A binder for this site on a bacterial YdhG-like domain-containing protein has to cover a mostly helical surface of mixed chemistry. A nonpolar patch of isoleucine and alanine lies between aspartates and arginines. Burying the patch calls for closely fitting hydrophobic side chains, while the charges around it need either partners or access to water.

The target sequence is: MNASLIIDDIIANLADWRGIMFASIRRIIHDADSEIIEELKWMGTPVWSHNGIVCLAKAFKDKVKITFPNGASLSDPNKIFNAELGGKQWRAIDIYKDDKINENSLKMLIQSTVNYNSAKLKAGKTKGTIKNKSSK

The starting binder is a nanobody (VHH): QVQLVESGGGLVQAGGSLRLSCAASGFTHEPDVLAWYRQAPGKEREWVAAIFVRSSVLKYADSVKGRFTISRDNAKNTVYLQMNSLKPEDTAVYYCYVISKGDYWGQGTQVTVSA

The predicted pose of the binder on its target:
Amino acid sequence: MNASLIIDDIIANLADWRGIMFASIRRIIHDADSEIIEELKWMGTPVWSHNGIVCLAKAFKDKVKITFPNGASLSDPNKIFNAELGGKQWRAIDIYKDDKINENSLKMLIQSTVNYNSAKLKAGKTKGTIKNKSSK
Amino acid sequence: QVQLVESGGGLVQAGGSLRLSCAASGFTHEPDVLAWYRQAPGKEREWVAAIFVRSSVLKYADSVKGRFTISRDNAKNTVYLQMNSLKPEDTAVYYCYVISKGDYWGQGTQVTVSA
């Protein structure tokens, strides 16, 4: 069973506003980048990836949380990160009942994460090429 | 251009029934979610019922479970909400909501349930 089918079931099994919010978040993520793939990590957490993890999402009793593992490295001019603000690298968006998502701001964060991942991947290839100079 | 048009609202006595319709047009993609929301005066908009299309799963808010039925006619691109055993607490503006290549809301239809 592929990750996207399992994510379909996760969303449908949320019995309230969280399922609908999760489906909207999923749509926005894919609208932001057509090459994003869906994965399951940590024993069943939905993850969106392009050249590495872009974000992950989980529903809790009273909220839906979107987590950006590299969020501290991203610009967030509309200040939509509202959780994990004390973390070294991780940032999150906690979405409660009746909250509205700023769709354009979320798309910008997704695109910024993809750009960050791609830049980091290229830097890793360059660093790996010269790594035998210093780390032996 | 995507359009959602609700109809079927009105005034009804407690214990009565209404059937709401939401005619959808202009969609180029199969929807992911078809849903009904409602908003009573002075309250926040709340979810009522949904169809999760890819999973073929129907879900209902606890307050309407057993009384309301959501359904779909694919040939007519229409979503229905059959509302039975109506209570004064069901009085609200009812909104059709669709997730497809965007999130779309209808303009709403008033349902008023008198004691």

Positions are numbered sequentially along each chain, with no antibody scheme applied. Every structure here is a prediction, and every outcome is inferred from those structures without any measurement.

In the starting model, the binder's framework residues Tyr37 and Trp47 join Tyr97 and Ile99 of CDR3 around target Ile20. On one side, CDR2 lies against the target's Asp8 to Ala12 stretch. On the other, the binder's Asp103 and Lys101 pair with target Arg27 and Asp31, respectively. Each round mutates the running best, which is initially this design.

Round 1 introduces S55G in CDR2, and the variant ranks far lower. The binder's Ser55 forms a hydrogen bond to the backbone of target Asp8, whereas the glycine variant has no reliable predicted pose. Removing a polar anchor with nothing in its place, while making the loop more flexible, may account for the loss.

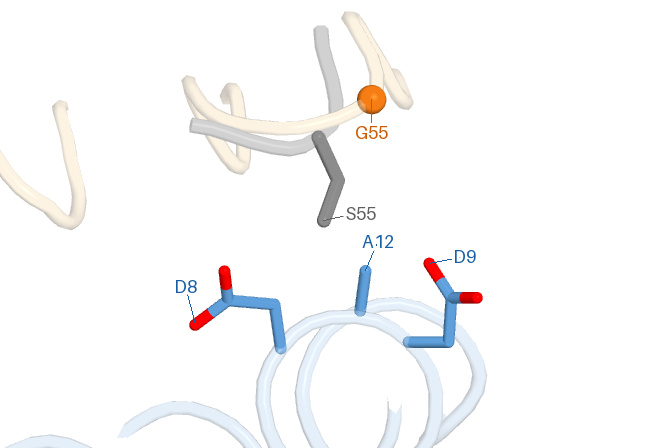
S55G is shown near target Asp8, Asp9 and Ala12, with the old side chain in gray, the new one in orange and target residues in blue. The close-ups each come from a single predicted structure, whose polar contacts are dashed; the description keeps to bonds found in a majority of the models.

Round 2 combines V33W in CDR1 with I99D in CDR3, and the pair is expected to hurt badly. The binder's Val33 only grazes target Ile20 and Ala23, while its Ile99 rests against Ile20, Ala23, Ser24 and Arg27. The variant cannot be placed with confidence. Tryptophan may crowd the patch, or aspartate may be costly to bury there, but the two effects cannot be separated.

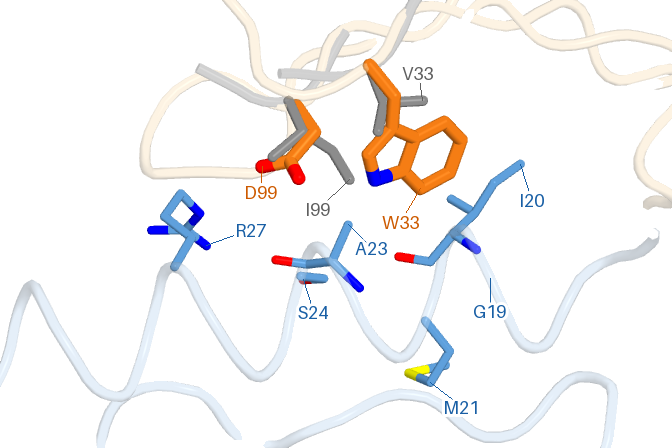
V33W and I99D are laid onto the earlier design's pose, near target Ile20, Ala23, Ser24 and Arg27.

In round 3, V57A in CDR2 and G102M in CDR3 together underperform in silico. The binder's Val57 covers target Ala12, and its Gly102 brushes Arg27. After the change, the binding pose is uncertain. Alanine offers less nonpolar surface and methionine adds bulk where there was no side chain, so either could be responsible.

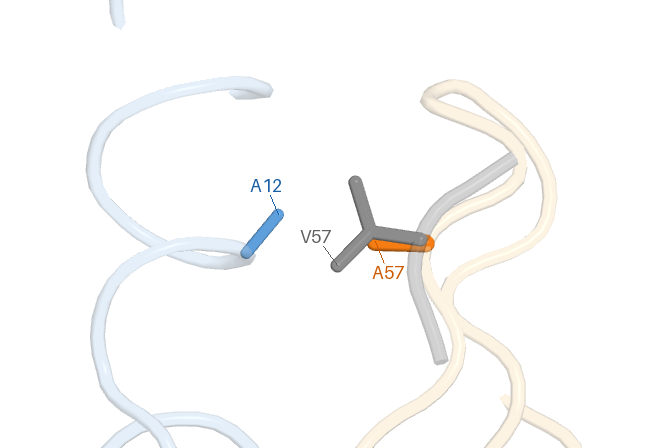
V57A is shown beside target Ala12.

Round 4 pairs S55N in CDR2 with Y97S in CDR3, and the result is far inferior by the score. No dependable pose emerges. Asparagine can form hydrogen bonds, though perhaps not with the geometry that serine uses at the backbone of target Asp8. The other mutation removes an aromatic ring from target Ile20, probably leaving that side chain less well covered. The starting design remains the running best.

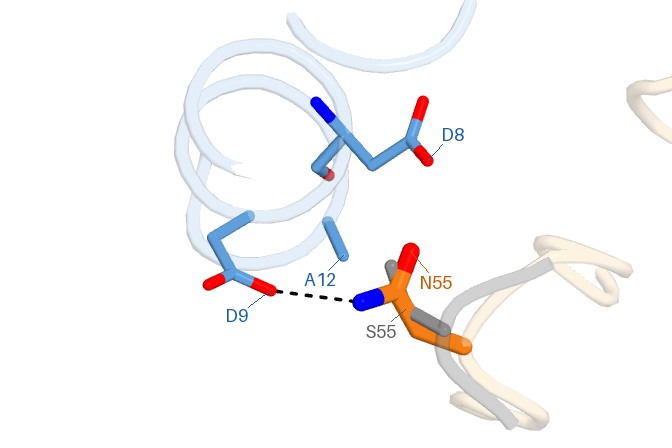
S55N is shown with target Asp8, Asp9 and Ala12.

With S55R in round 5, the modelled interaction gets stronger. The serine's hydrogen bond to the backbone of target Asp8 gives way to a salt bridge with Asp9, and the arginine also lies along Asp8, Asp9 and Ala12. A long, positively charged side chain appears to suit this acidic helix face, supplying both packing and a partner for the carboxylate. This variant becomes the running best.

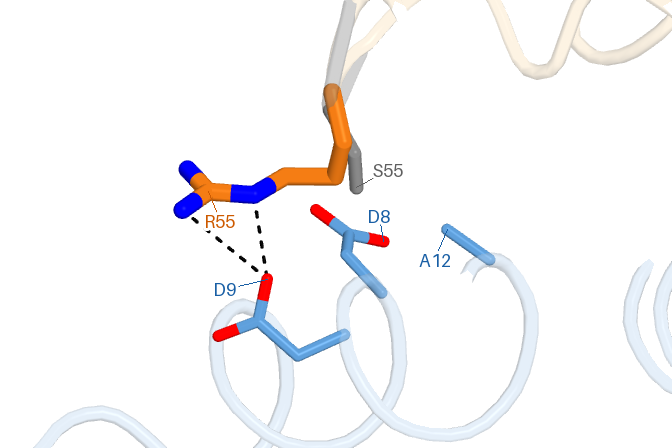
S55R is shown with target Asp8, Asp9 and Ala12.

Round 6 makes the CDR3 mutation S100L, which underperforms by a wide margin in silico. The binder's Ser100 has only a glancing contact with target Arg27, yet the leucine variant has no well-defined pose. So slight a contact does not explain the loss, and an effect on the shape of the loop is only a possibility.

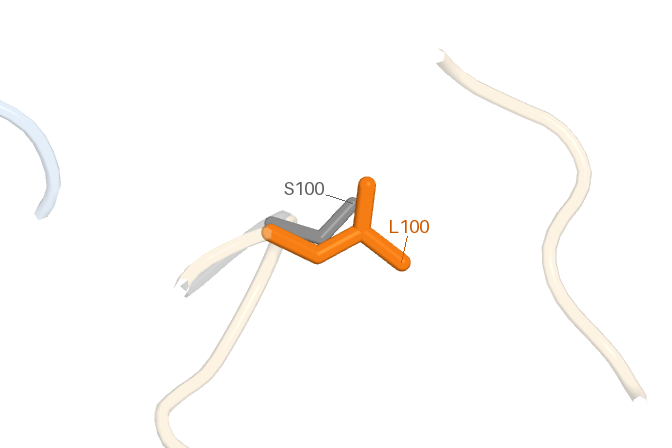
S100L is shown with no target residue close enough to be drawn.

Round 7 changes CDR2 with F52H and R55G, and the design ranks much lower. In the running best, Phe52 sits against target Ile11, Ala12 and Gly19, while Arg55 pairs with Asp9. The variant finds no convincing placement. Histidine brings a smaller, more polar ring to a nonpolar surface, and glycine gives up the salt bridge. Since glycine at 55 already fared poorly alone, the cost of the histidine is unknown.

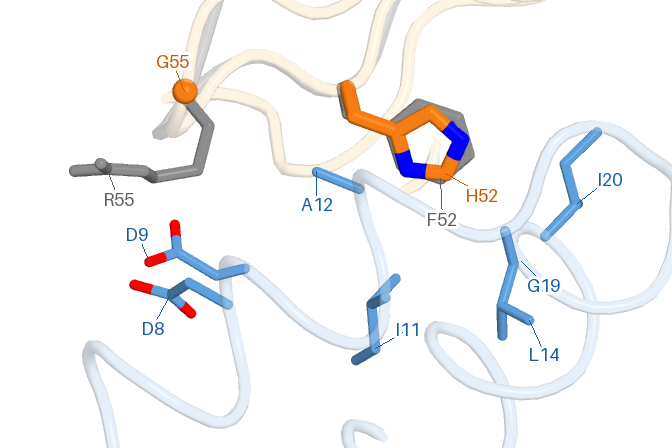
F52H and R55G are shown near target Asp8, Asp9, Ile11, Ala12 and Gly19.

In round 8, S56G in CDR2 leaves the ranking essentially unchanged. Neither serine nor glycine makes a persistent contact with the target here, which probably explains why this position tolerates a swap that was costly next door. The mutation is not carried forward.

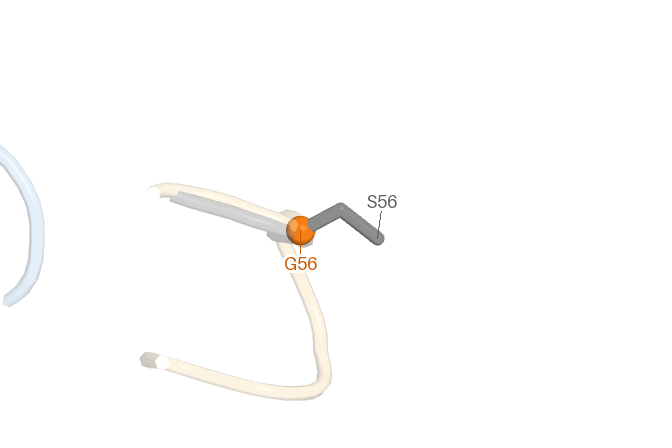
S56G is shown with no target residue near enough to appear.

Round 9 tests R54V, also in CDR2, and the modelled interaction gets much weaker. The binder's Arg54 leans on target Asp8 and forms a salt bridge with it, although it also comes close to the positive charge of target Arg26. With valine, the prediction no longer settles on a pose. The attraction to Asp8 seems to be worth more than any relief from that repulsion.

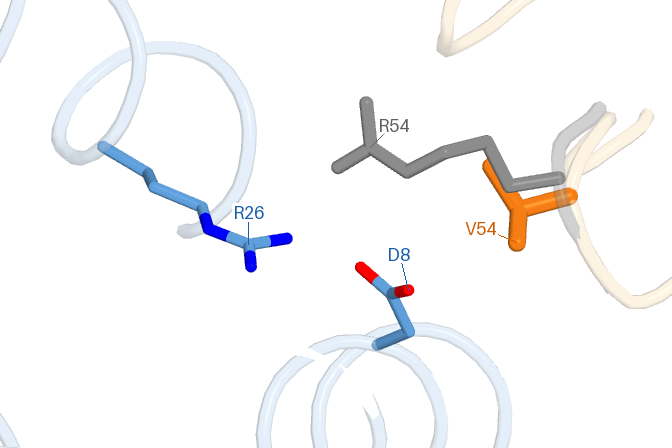
R54V is shown with target Asp8 and Arg26.

Round 10 brings together H29F in CDR1 and L58I in CDR2, and the variant is superior by the score. Neither position touches the target consistently, before or after, so direct contacts do not explain the gain. The mutations might alter how the loops are supported, but neither can be credited individually. Both join S55R in the new running best, whose model also has Val33 packed against target Ile20 and Arg55 hydrogen-bonded to the backbone of target Leu5.

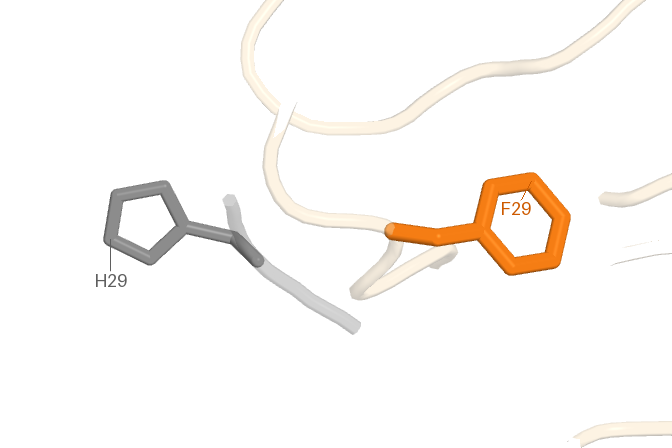
H29F is shown with the old binder laid onto the new pose and no target residue close enough to be drawn.

In round 11, the CDR3 mutation I99T is expected to hurt considerably. The binder's Ile99 now lies across target Ala23, Ser24 and Arg27, and the threonine variant yields no trustworthy pose. Threonine keeps the branched shape but is shorter and carries a hydroxyl. This suggests that the position needs nonpolar bulk against the helix, which also fits the earlier result for the pair containing I99D.

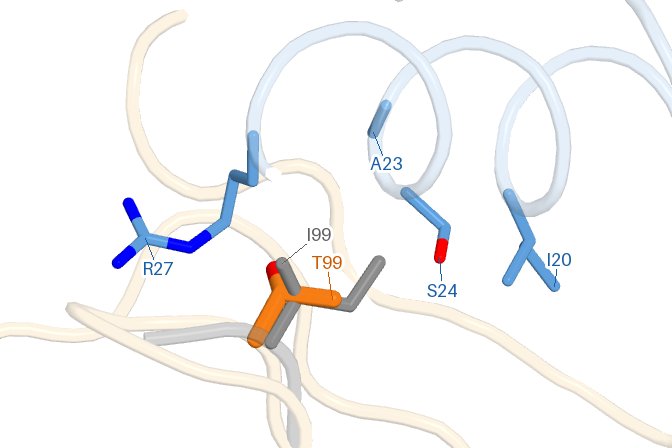
I99T is shown with target Ile20, Ala23, Ser24 and Arg27.

Round 12 applies G102P and D103E to CDR3, and the design ranks far lower. Proline skims target Arg27 just as glycine does. Glutamate keeps the aspartate's hydrogen bond to target Ser24 and salt bridge with Arg27, and the close approach to the like charge of target Glu103 disappears. These contacts leave the drop unexplained. Proline may restrict the backbone, or the longer acid may fit less comfortably.

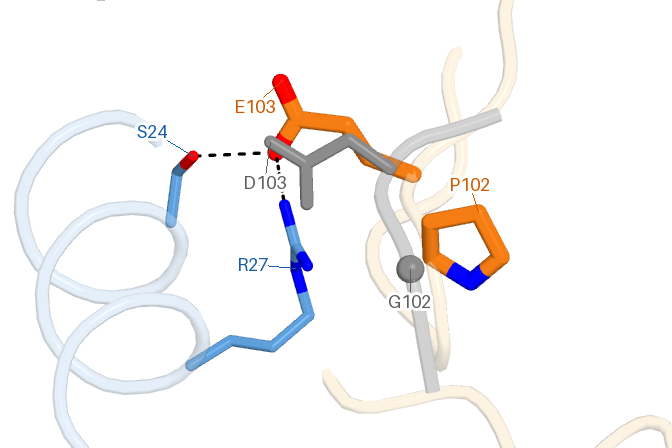
G102P and D103E are shown beside target Ser24 and Arg27.

For round 13, V33T in CDR1 accompanies R55L in CDR2, and the modelled interaction weakens sharply. Where the binder's Val33 packs against target Ile20, threonine only brushes Ile20 and Ala23. Leucine at 55 still touches target Asp8 and Asp9, but the salt bridge with Asp9 is gone, as are the contacts with Leu5 and Ala12. The pair adds polarity at the nonpolar patch and removes charge at the acidic one, and both may contribute.

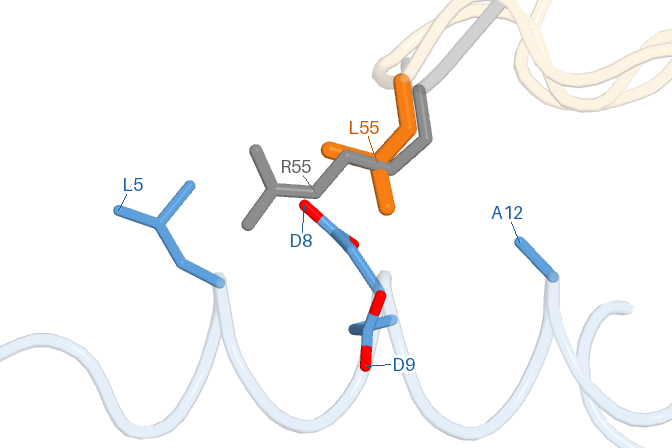
R55L is shown with target Leu5, Asp8, Asp9 and Ala12.

Round 14 joins V33P in CDR1 to S100D in CDR3, giving a design greatly inferior by the score. Its position on the target is unresolved. Proline replaces a valine that contacts target Ile20 and could distort the binder's backbone. Aspartate at 100 might seem a natural partner for nearby target Arg27, but any such benefit fails to show in this combination.

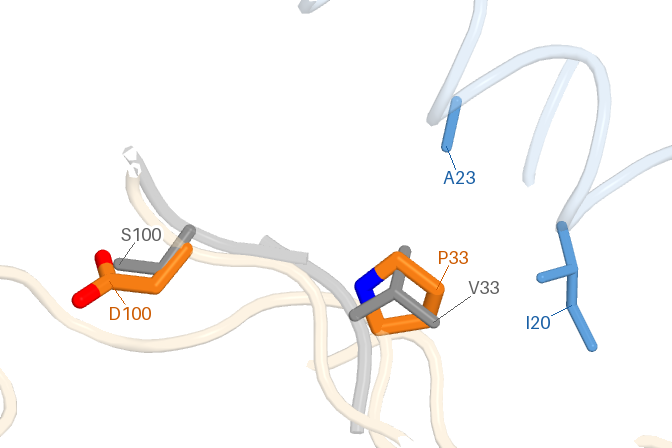
V33P and S100D are shown near target Ile20 and Ala23.

In round 15, R54P in CDR2 underperforms in silico. Proline keeps some packing against target Asp8 and removes the positive charge near target Arg26, but it cannot form the salt bridge. As with valine, the lost charge pair is a likely cause. The penalty is smaller this time, perhaps because proline better preserves the shape of the loop.

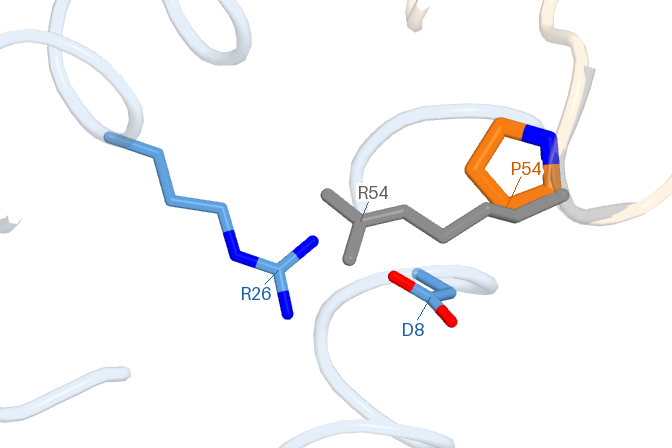
R54P is shown with target Asp8 and Arg26.

Round 16 places V33K in CDR1, and the variant ranks well below the running best, by a large margin. The binder's valine contacts target Ile20, while the lysine variant has no credible pose. A long, charged side chain is probably hard to accommodate against this nonpolar patch. Because the mutation is made alone, it supports a preference for valine that the tryptophan, threonine and proline pairs could only suggest.

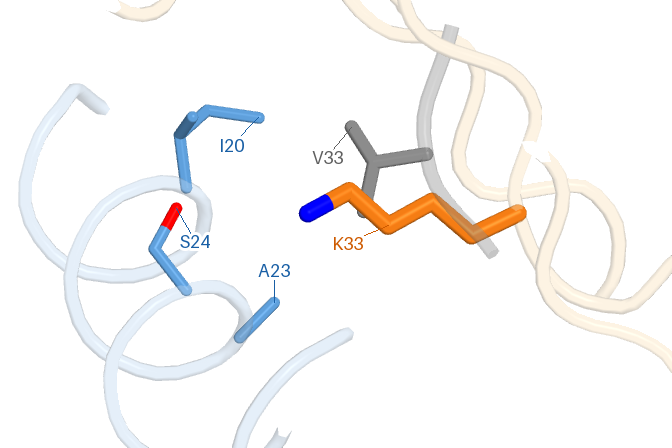
V33K is shown with target Ile20, Ala23 and Ser24.

Round 17 combines S100G and D103Y in CDR3, and they are expected to hurt severely. The binder's Ser100 makes little contact, but its Asp103 forms a hydrogen bond with target Ser24 and a salt bridge with Arg27. The variant is not positioned reliably. Tyrosine cannot supply the negative charge and glycine may loosen the loop, so the loss has more than one plausible source.

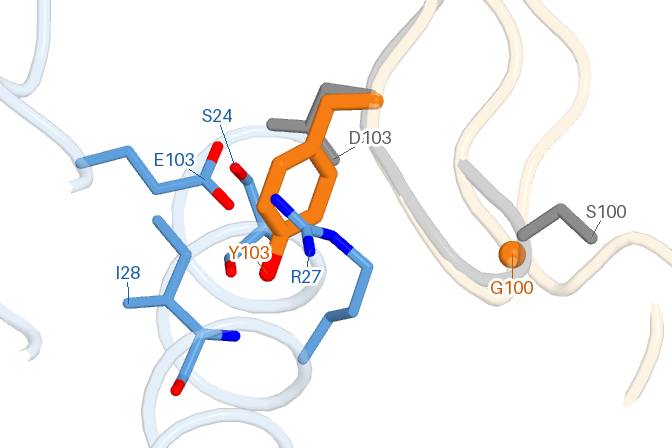
S100G and D103Y are laid onto the earlier design's pose, near target Ser24, Arg27, Ile28 and Glu103.

The best design overall is the one from round 10, carrying H29F, S55R and L58I. It ranks far higher than the starting nanobody, although its interface is predicted with only moderate confidence.

Its sequence is: QVQLVESGGGLVQAGGSLRLSCAASGFTFEPDVLAWYRQAPGKEREWVAAIFVRRSVIKYADSVKGRFTISRDNAKNTVYLQMNSLKPEDTAVYYCYVISKGDYWGQGTQVTVSA

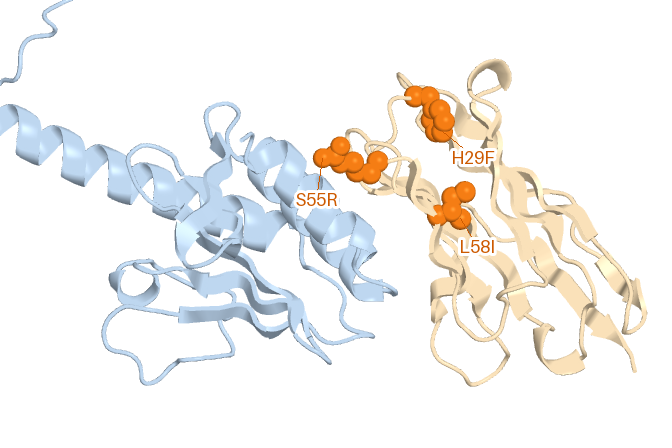
The whole final complex is shown with the target in pale blue, the binder in pale orange and the side chains that differ from the start as orange spheres.

For this target, the predictions favor a nonpolar center with matched charges on either side. Target Ile20 is surrounded by the binder's Val33, Tyr37, Trp47, Ala50, Phe52 and Tyr97, while the binder's Val57 covers Ala12 and its Ile99 lies over Ala23, Ser24 and Arg27. Single mutations support a compact hydrophobe at 33 and a substantial one at 99. The case for the other central residues rests on modelled contacts or paired mutations.

At the acidic edge, the predictions favor arginines at binder positions 54 and 55, facing target Asp8 and Asp9. At the opposite edge, they favor keeping the binder's Asp103 against target Ser24 and Arg27, with Ser100 and Gly102 left in place, although only position 100 was changed alone. Phe29 and Ile58 are favored as a pair, for reasons the contacts do not reveal. The changes to avoid are polar or charged side chains in the center, loss of either CDR2 arginine, and added bulk or rigidity in CDR3, where even a residue that hardly meets the target can matter to the predicted fit.